# Designing a Minibinder for a Tail Assembly Chaperone, Mutation by Mutation

The target is a tail assembly chaperone from Streptosporangiales.

Target sequence: MATLKYDDLVADLEREYQEKGLTFVGKNGKNILLRPINLLNDAETKVVNALLPTVTDEDSDFEKRVDAIDRIMKAAADKKTEWDASVKDLPPTVRVRILEAWLESDPEAGEASDSES

Starting binder design: SSERETPASISIRIAIQNRPIIGPLAVRLAERPGEEPADLPDKVRLVRNMGRIFSKMSDEEIRELIRRKAARFPGVDPEEIFEYVQAMIRVARQ

The predicted pose of the binder on its target:
Amino acid sequence: MATLKYDDLVADLEREYQEKGLTFVGKNGKNILLRPINLLNDAETKVVNALLPTVTDEDSDFEKRVDAIDRIMKAAADKKTEWDASVKDLPPTVRVRILEAWLESDPEAGEASDSES
Amino acid sequence: SSERETPASISIRIAIQNRPIIGPLAVRLAERPGEEPADLPDKVRLVRNMGRIFSKMSDEEIRELIRRKAARFPGVDPEEIFEYVQAMIRVARQ
Repeated sequence: MATLKYDDLVADLEREYQEKGLTFVGKNGKNILLRPINLLNDAETKVVNALLPTVTDEDSDFEKRVDAIDRIMKAAADKKTEWDASVKDLPPTVRVRILEAWLESDPEAGEASDSES
Repeated sequence: SSERETPASISIRIAIQNRPIIGPLAVRLAERPGEEPADLPDKVRLVRNMGRIFSKMSDEEIRELIRRKAARFPGVDPEEIFEYVQAMIRVARQ
């Protein structure tokens, strides 16, 4: 009776990427899509989960925290080589800003009903 | 702040985004010290780290930070986030 098609699921997933992810225009002018955490594959999700504690660790030095951020963002990026090339030339504080922007694109908040007020 | 990223700012955004898992885990760990789930060591470490960051802030500073960071997330209850932050602080103080 009900039919679930792979192609329909992929199309829905790609739409969610665009609606809920963060598009970053990289160094070469190519769009890099930083996908939402809940839409990453298992391997990418493991990387994020393993490194988030480092990002929040006050005992880690700044360079170690930024390296963790870069690796988290690489896991989220749909074009990982373009991501590496782009962050290589960016100051560390700018790379942290990218993480912050990505976290603000959280799909749960983006789906909330608009309230009249 | 737009000038410099702070661990507290990043931690609040992580707490909001992961609240269905991180929040209840923090409450569980606060209520049952020493009963850490063996299958979630990264998340336990994350809760502990964030709790240490938040423990250095007053309740008013925490509420203001939550209010600023949750403004873009109208489906998020700031009081729920505050309760989770308090649980994380309790975990960090164990």

The complexes described here, and every change in binding reported for them, are what a computational model predicts, not what anyone has observed.

## I10V

What happens when I10, in the binder's first helix, becomes valine? The calculation disfavors the change, so the starting design remains the current lead. I10 only grazes the target's V55, V96, L99 and L103, and with V10 the model no longer settles on a clear placement for the binder. Valine is greasy too, but one carbon smaller, so it probably fills this hydrophobic spot less well.

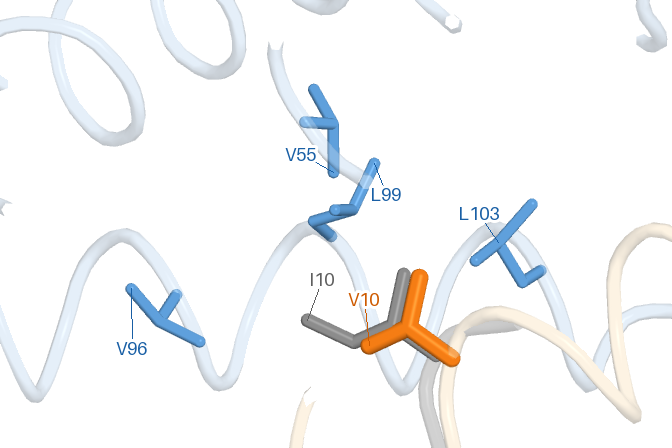
I10V beside the target's V55, V96, L99 and L103, with the old side chain in gray, the new one in orange and the target's residues in blue. Dashes in these pictures mark polar contacts in a single prediction; only those that persist from model to model count as bonds in the text.

## M50Y

Can the second helix carry a tyrosine at position 50? Predicted binding is much weaker, and the starting design still leads. M50 rests against the target's T56, whereas the Y50 variant gives no reliable docked arrangement. A likely reason is shape: methionine is slender and flexible, while tyrosine brings a broad, rigid ring.

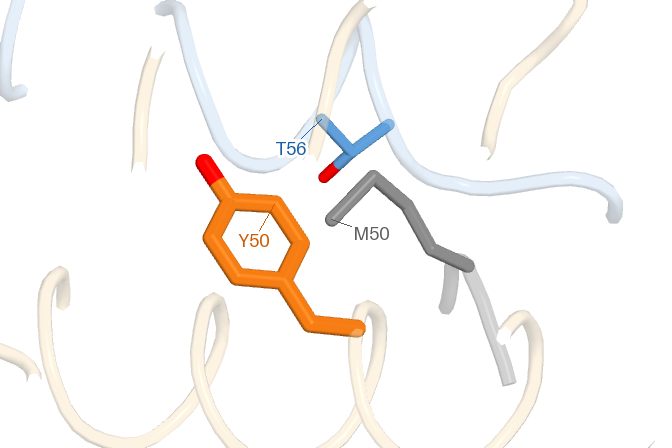
M50Y next to the target's T56.

## S11Q

How does position 11, back in helix 1, respond to glutamine in place of serine? This mutation is computed to be strongly unfavorable and is set aside. S11 makes only a marginal approach to the target's T56, and Q11 leaves the model without a dependable pose. Both side chains are polar, so the extra length of glutamine is the more plausible problem.

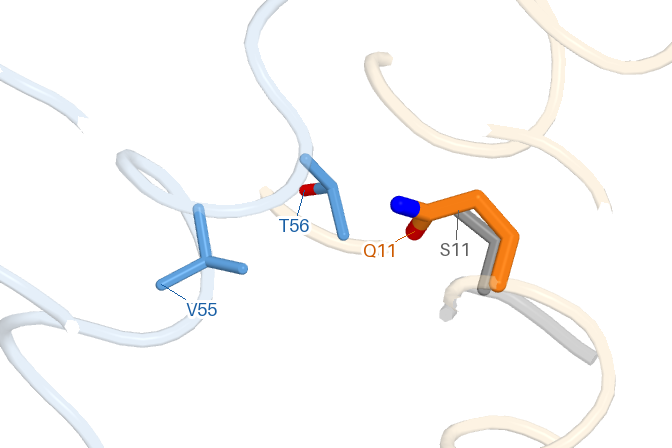
S11Q near the target's V55 and T56, with the variant laid onto the earlier design's pose.

## R52Y

What does tyrosine do at position 52, where helix 2 carries an arginine? The calculation disfavors it by a wide margin, and the lead does not change. R52 forms a salt bridge with the target's D59; with Y52, the predicted complex loses its definition. The mutation removes a positive charge near acidic residues and adds an aromatic ring, and this result alone cannot say which matters more.

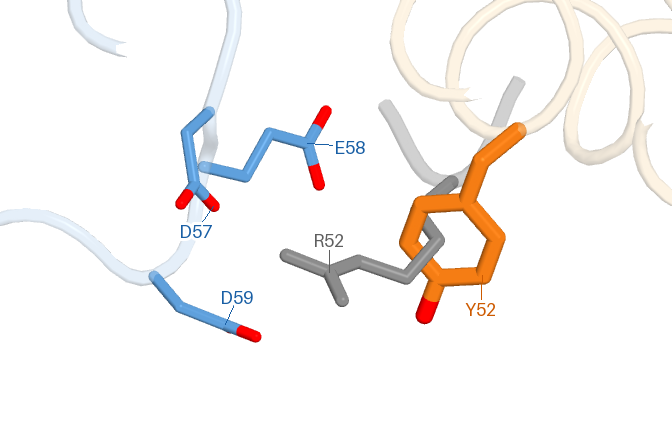
R52Y beside the target's D57, E58 and D59.

## A70S

Does it matter whether position 70, in the third helix, is alanine or serine? Predicted binding is stronger with serine, so A70S is carried forward as the current lead. The contacts offer no explanation: neither A70 nor S70 has a steady partner on the target. Serine adds a small polar group, but how that helps from here remains open.

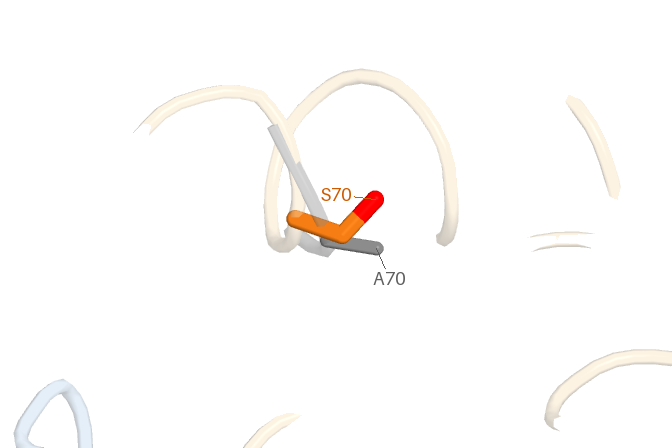
A70S in helix 3, where no target residue is close enough to be drawn.

## L46Y

With S70 in place, what if L46 in helix 2 becomes tyrosine? The outcome is computed to be far less favorable, and the A70S design stays in front. L46 nestles against the target's L52, P53 and T56, while the Y46 variant yields no trustworthy arrangement. Leucine is compact and wholly nonpolar; tyrosine is larger and carries a hydroxyl, which probably suits this greasy contact poorly.

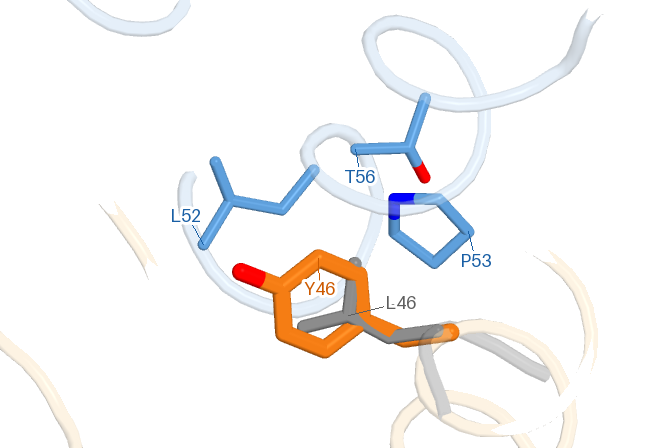
L46Y by the target's L52, P53 and T56, with the variant laid onto the earlier design's pose.

## P7L

Near the start of helix 1, how does leucine compare with proline at position 7? Here predicted binding is much stronger, and P7L joins A70S in the current lead. P7 has no steady contact with the target, whereas L7 lies against E58. Elsewhere, the binder's E3 gains a salt bridge with the target's R65, while R13 loses its salt bridge with E104 and F73 loses its packing there. Leucine's longer, flexible side chain probably makes the new contact possible, though the gain may also owe something to the shifts around it.

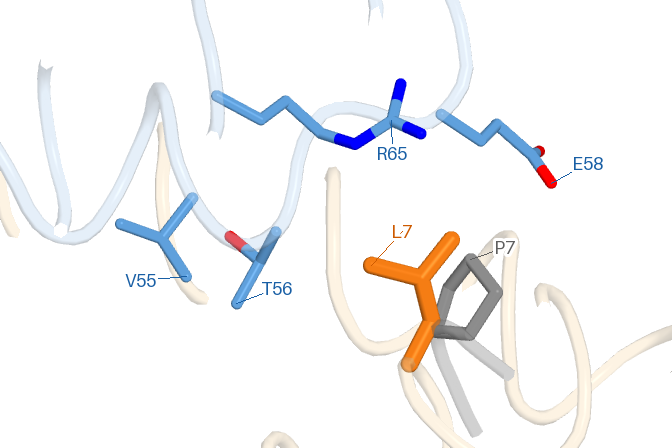
P7L near the target's V55, T56, E58 and R65.

## N49P

What if the binder's N49, in the middle of helix 2, is replaced by proline? The mutation is disfavored by the calculation, and the lead holds. The side chain of N49 hydrogen-bonds to the backbone of the target's P53 and packs against T56 and D57. P49 keeps only the contact with T56. New contacts from R19 to the target's E111 and from K43 to the target's N49 do not make up the difference. Losing the polar amide, and the hydrogen bond it supports, is a reasonable explanation.

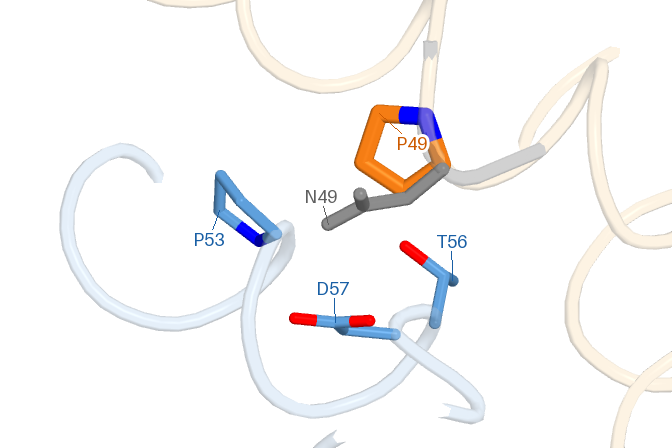
N49P beside the target's P53, T56 and D57.

## I14Y

Could tyrosine stand in for I14 on helix 1? Predicted binding is much weaker, so isoleucine stays. Both side chains pack against the target's L52, yet the whole binder shifts its pose with Y14. L7 picks up V55 and the binder's N49 gains a hydrogen bond to T56, but R13 loses L103, D42 loses the target's N49 and M50 loses T56. Tyrosine is probably too bulky to take isoleucine's place without disturbing its surroundings.

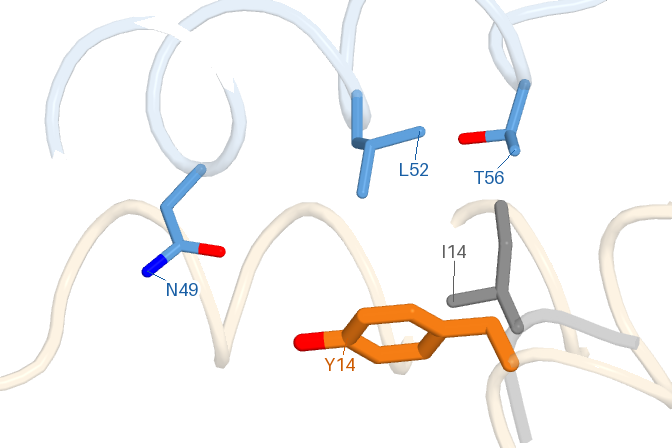
I14Y with the target's N49, L52 and T56.

## S11E

Position 11 comes up again: what does glutamate do in place of serine? The change is computed to be strongly unfavorable, and the lead is untouched. E11 actually makes firmer contact with the target's T56 than S11 does, but M50 loses its own contact with that same threonine. As with glutamine at this site, added length looks like the common difficulty, so a small side chain seems to fit better.

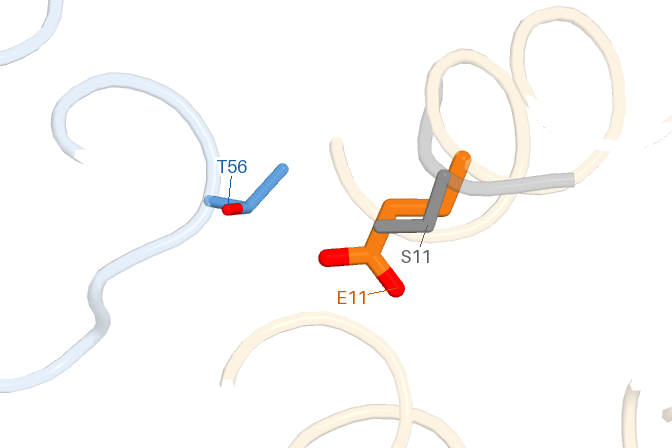
S11E near the target's T56.

## R45Q

Does R45, on helix 2, need its positive charge? Predicted binding is about the same with glutamine, and the current lead is kept. Arginine and glutamine both pack against the target's P53. Two neighbors give something up, I10 its contact with L103 and L46 its contact with P53, without a clear cost in the prediction. Because P53 is uncharged, the arginine's charge probably contributes little here.

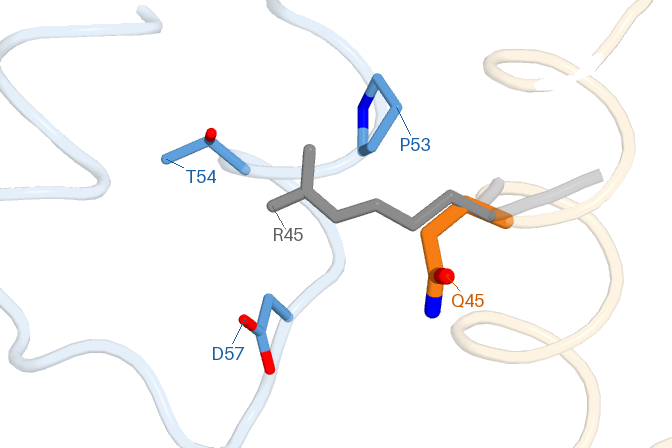
R45Q by the target's P53, T54 and D57.

## R45L

What about a fully greasy leucine at the same position? Again the calculation sees essentially no difference, and R45 stays in the lead. L45 still packs against the target's P53, although L46 loses its contact with that proline. Charged, polar and nonpolar side chains all reach P53 from here, which may be why the position appears so tolerant.

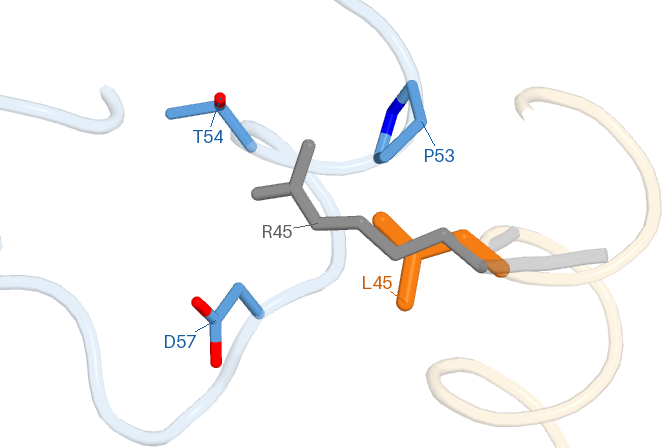
R45L by the target's P53, T54 and D57.

## N49F

Can phenylalanine replace the binder's N49? The calculation disfavors it heavily, and asparagine remains. N49 offers a hydrogen bond to the backbone of the target's P53 plus packing on T56 and D57; with F49, the model finds no stable answer for how the two proteins meet. Like proline, phenylalanine lacks the polar amide. Its large ring may add a further problem.

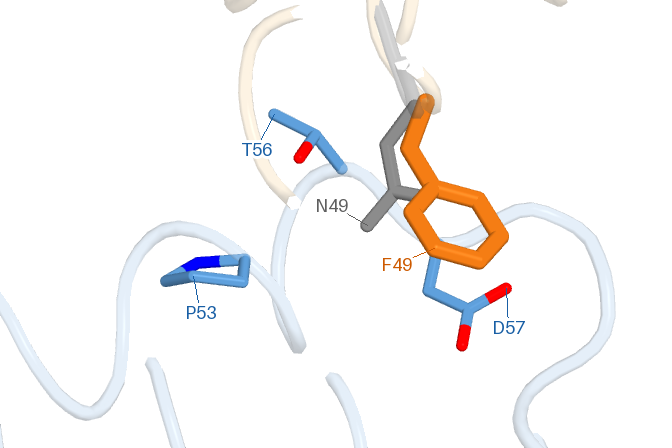
N49F beside the target's P53, T56 and D57, with the variant laid onto the earlier design's pose.

## R13L

In helix 1, what follows from exchanging R13 for leucine? Predicted binding is stronger, and R13L joins P7L and A70S in the current lead. The side chain of R13 hydrogen-bonds to the backbone of the target's L103 and packs on L103 and E104. L13 gives up the hydrogen bond but keeps both packing contacts. Around it, L7 adds R65, R19 gains a salt bridge with E111 and R72 packs on E104, while I10 loses L103 and L46 loses P53. A nonpolar side chain probably suits L103 well, though the surrounding gains may contribute too.

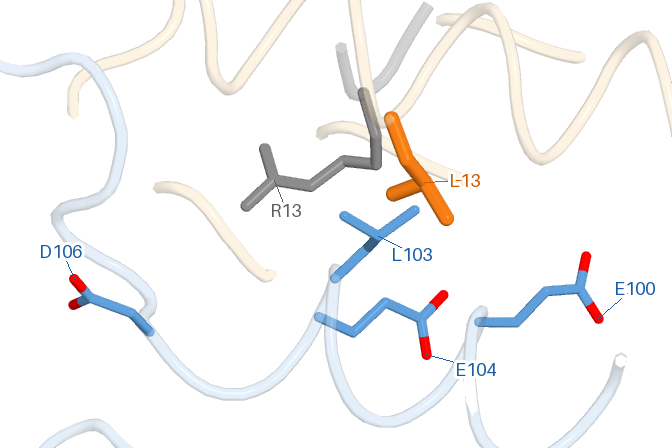
R13L near the target's E100, L103, E104 and D106.

## I10W

If valine is smaller than I10, what does the much larger tryptophan do? It is computed to be unfavorable, and I10 is retained. On paper W10 gains a lot: it packs on the target's V55, I69, V96, L99 and E100 and hydrogen-bonds to E100, where I10 touches only L99 and E100. But Q17 loses L103 and A109, and R19 loses its hydrogen bond to the backbone of A109. The likely lesson is one of size, with isoleucine fitting better than either a smaller or a much larger side chain.

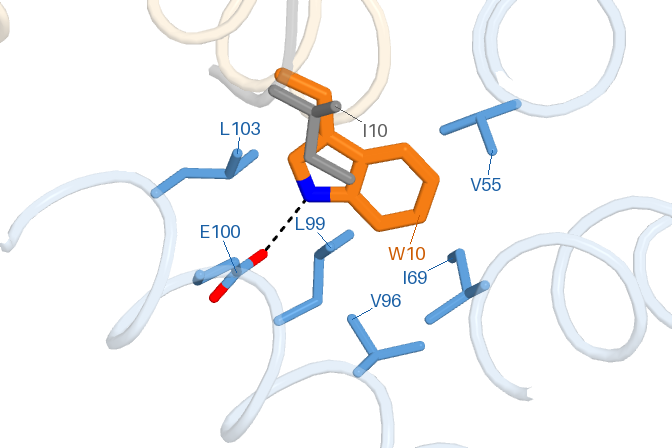
I10W among the target's V55, I69, V96, L99, E100 and L103.

## R52P

Finally, can proline take the place of R52 on helix 2? Predicted binding is about the same, so the lead keeps its arginine. R52 packs on the target's E58 and forms salt bridges with E58 and D59; P52 merely skims E58. Meanwhile L46 regains P53, I53 packs on E58 and K69 forms a salt bridge with E100, which may offset the loss. Since this variant also lacks the positive charge, charge loss alone is an unlikely explanation for the poor showing of tyrosine here; the bulky ring is the stronger suspect.

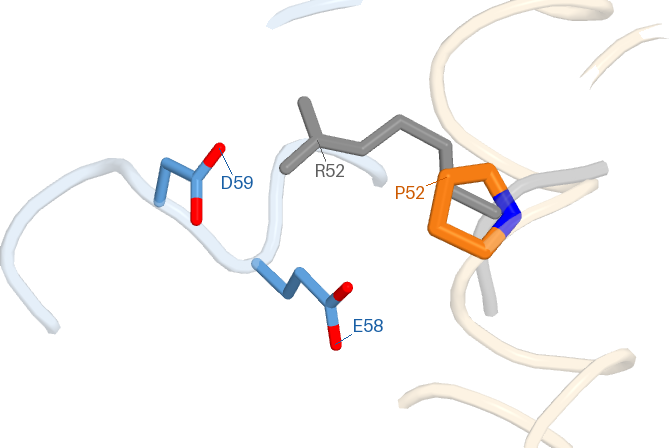
R52P beside the target's E58 and D59.

## The design that leads at the end

The overall best is the starting design with P7L, R13L and A70S, and its predicted binding is much stronger than the starting design's.

Final binder design: SSERETLASISILIAIQNRPIIGPLAVRLAERPGEEPADLPDKVRLVRNMGRIFSKMSDEEIRELIRRKSARFPGVDPEEIFEYVQAMIRVARQ

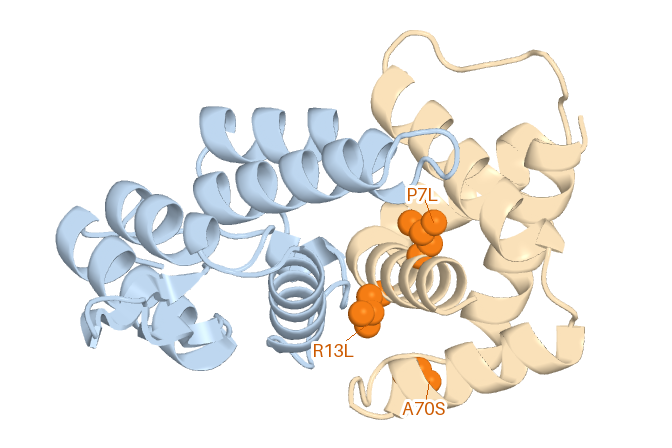
The whole final complex, with the target in pale blue, the binder in pale orange and the side chains that differ from the start shown as orange spheres.

## What this target wants from a binder

The predictions favor a binder that lays two helices against the target, with medium-sized greasy side chains at the center. I10 meets L99 and E100, I14 meets L52, and L46 meets L52 and T56. Tyrosine is disfavored at 14 and 46, and at 10 both valine and tryptophan fall short of isoleucine. Leucines at 7 and 13 extend this surface toward E58, R65, L103 and E104, although each arrives with other contact changes that may share the credit.

Position 49 calls for asparagine, whose side chain reaches the backbone of P53; proline and phenylalanine both do worse. Position 11 favors a small serine over the longer glutamine or glutamate, and position 50 favors methionine over tyrosine.

The target also presents acidic residues, and the final model pairs R19 with E111, K56 with E58 and K69 with E104. Those positions are never varied, so their importance is untested. Positive charge is not needed everywhere: leucine improves on arginine at 13, position 45 tolerates glutamine and leucine, and 52 tolerates proline.

The clearest thing to avoid is a bulky aromatic in the helices facing the target. Each one tried, at 10, 14, 46, 49, 50 and 52, is predicted to weaken binding, even where it adds contacts. The benefit of serine at 70 remains a prediction without an explanation from the contacts.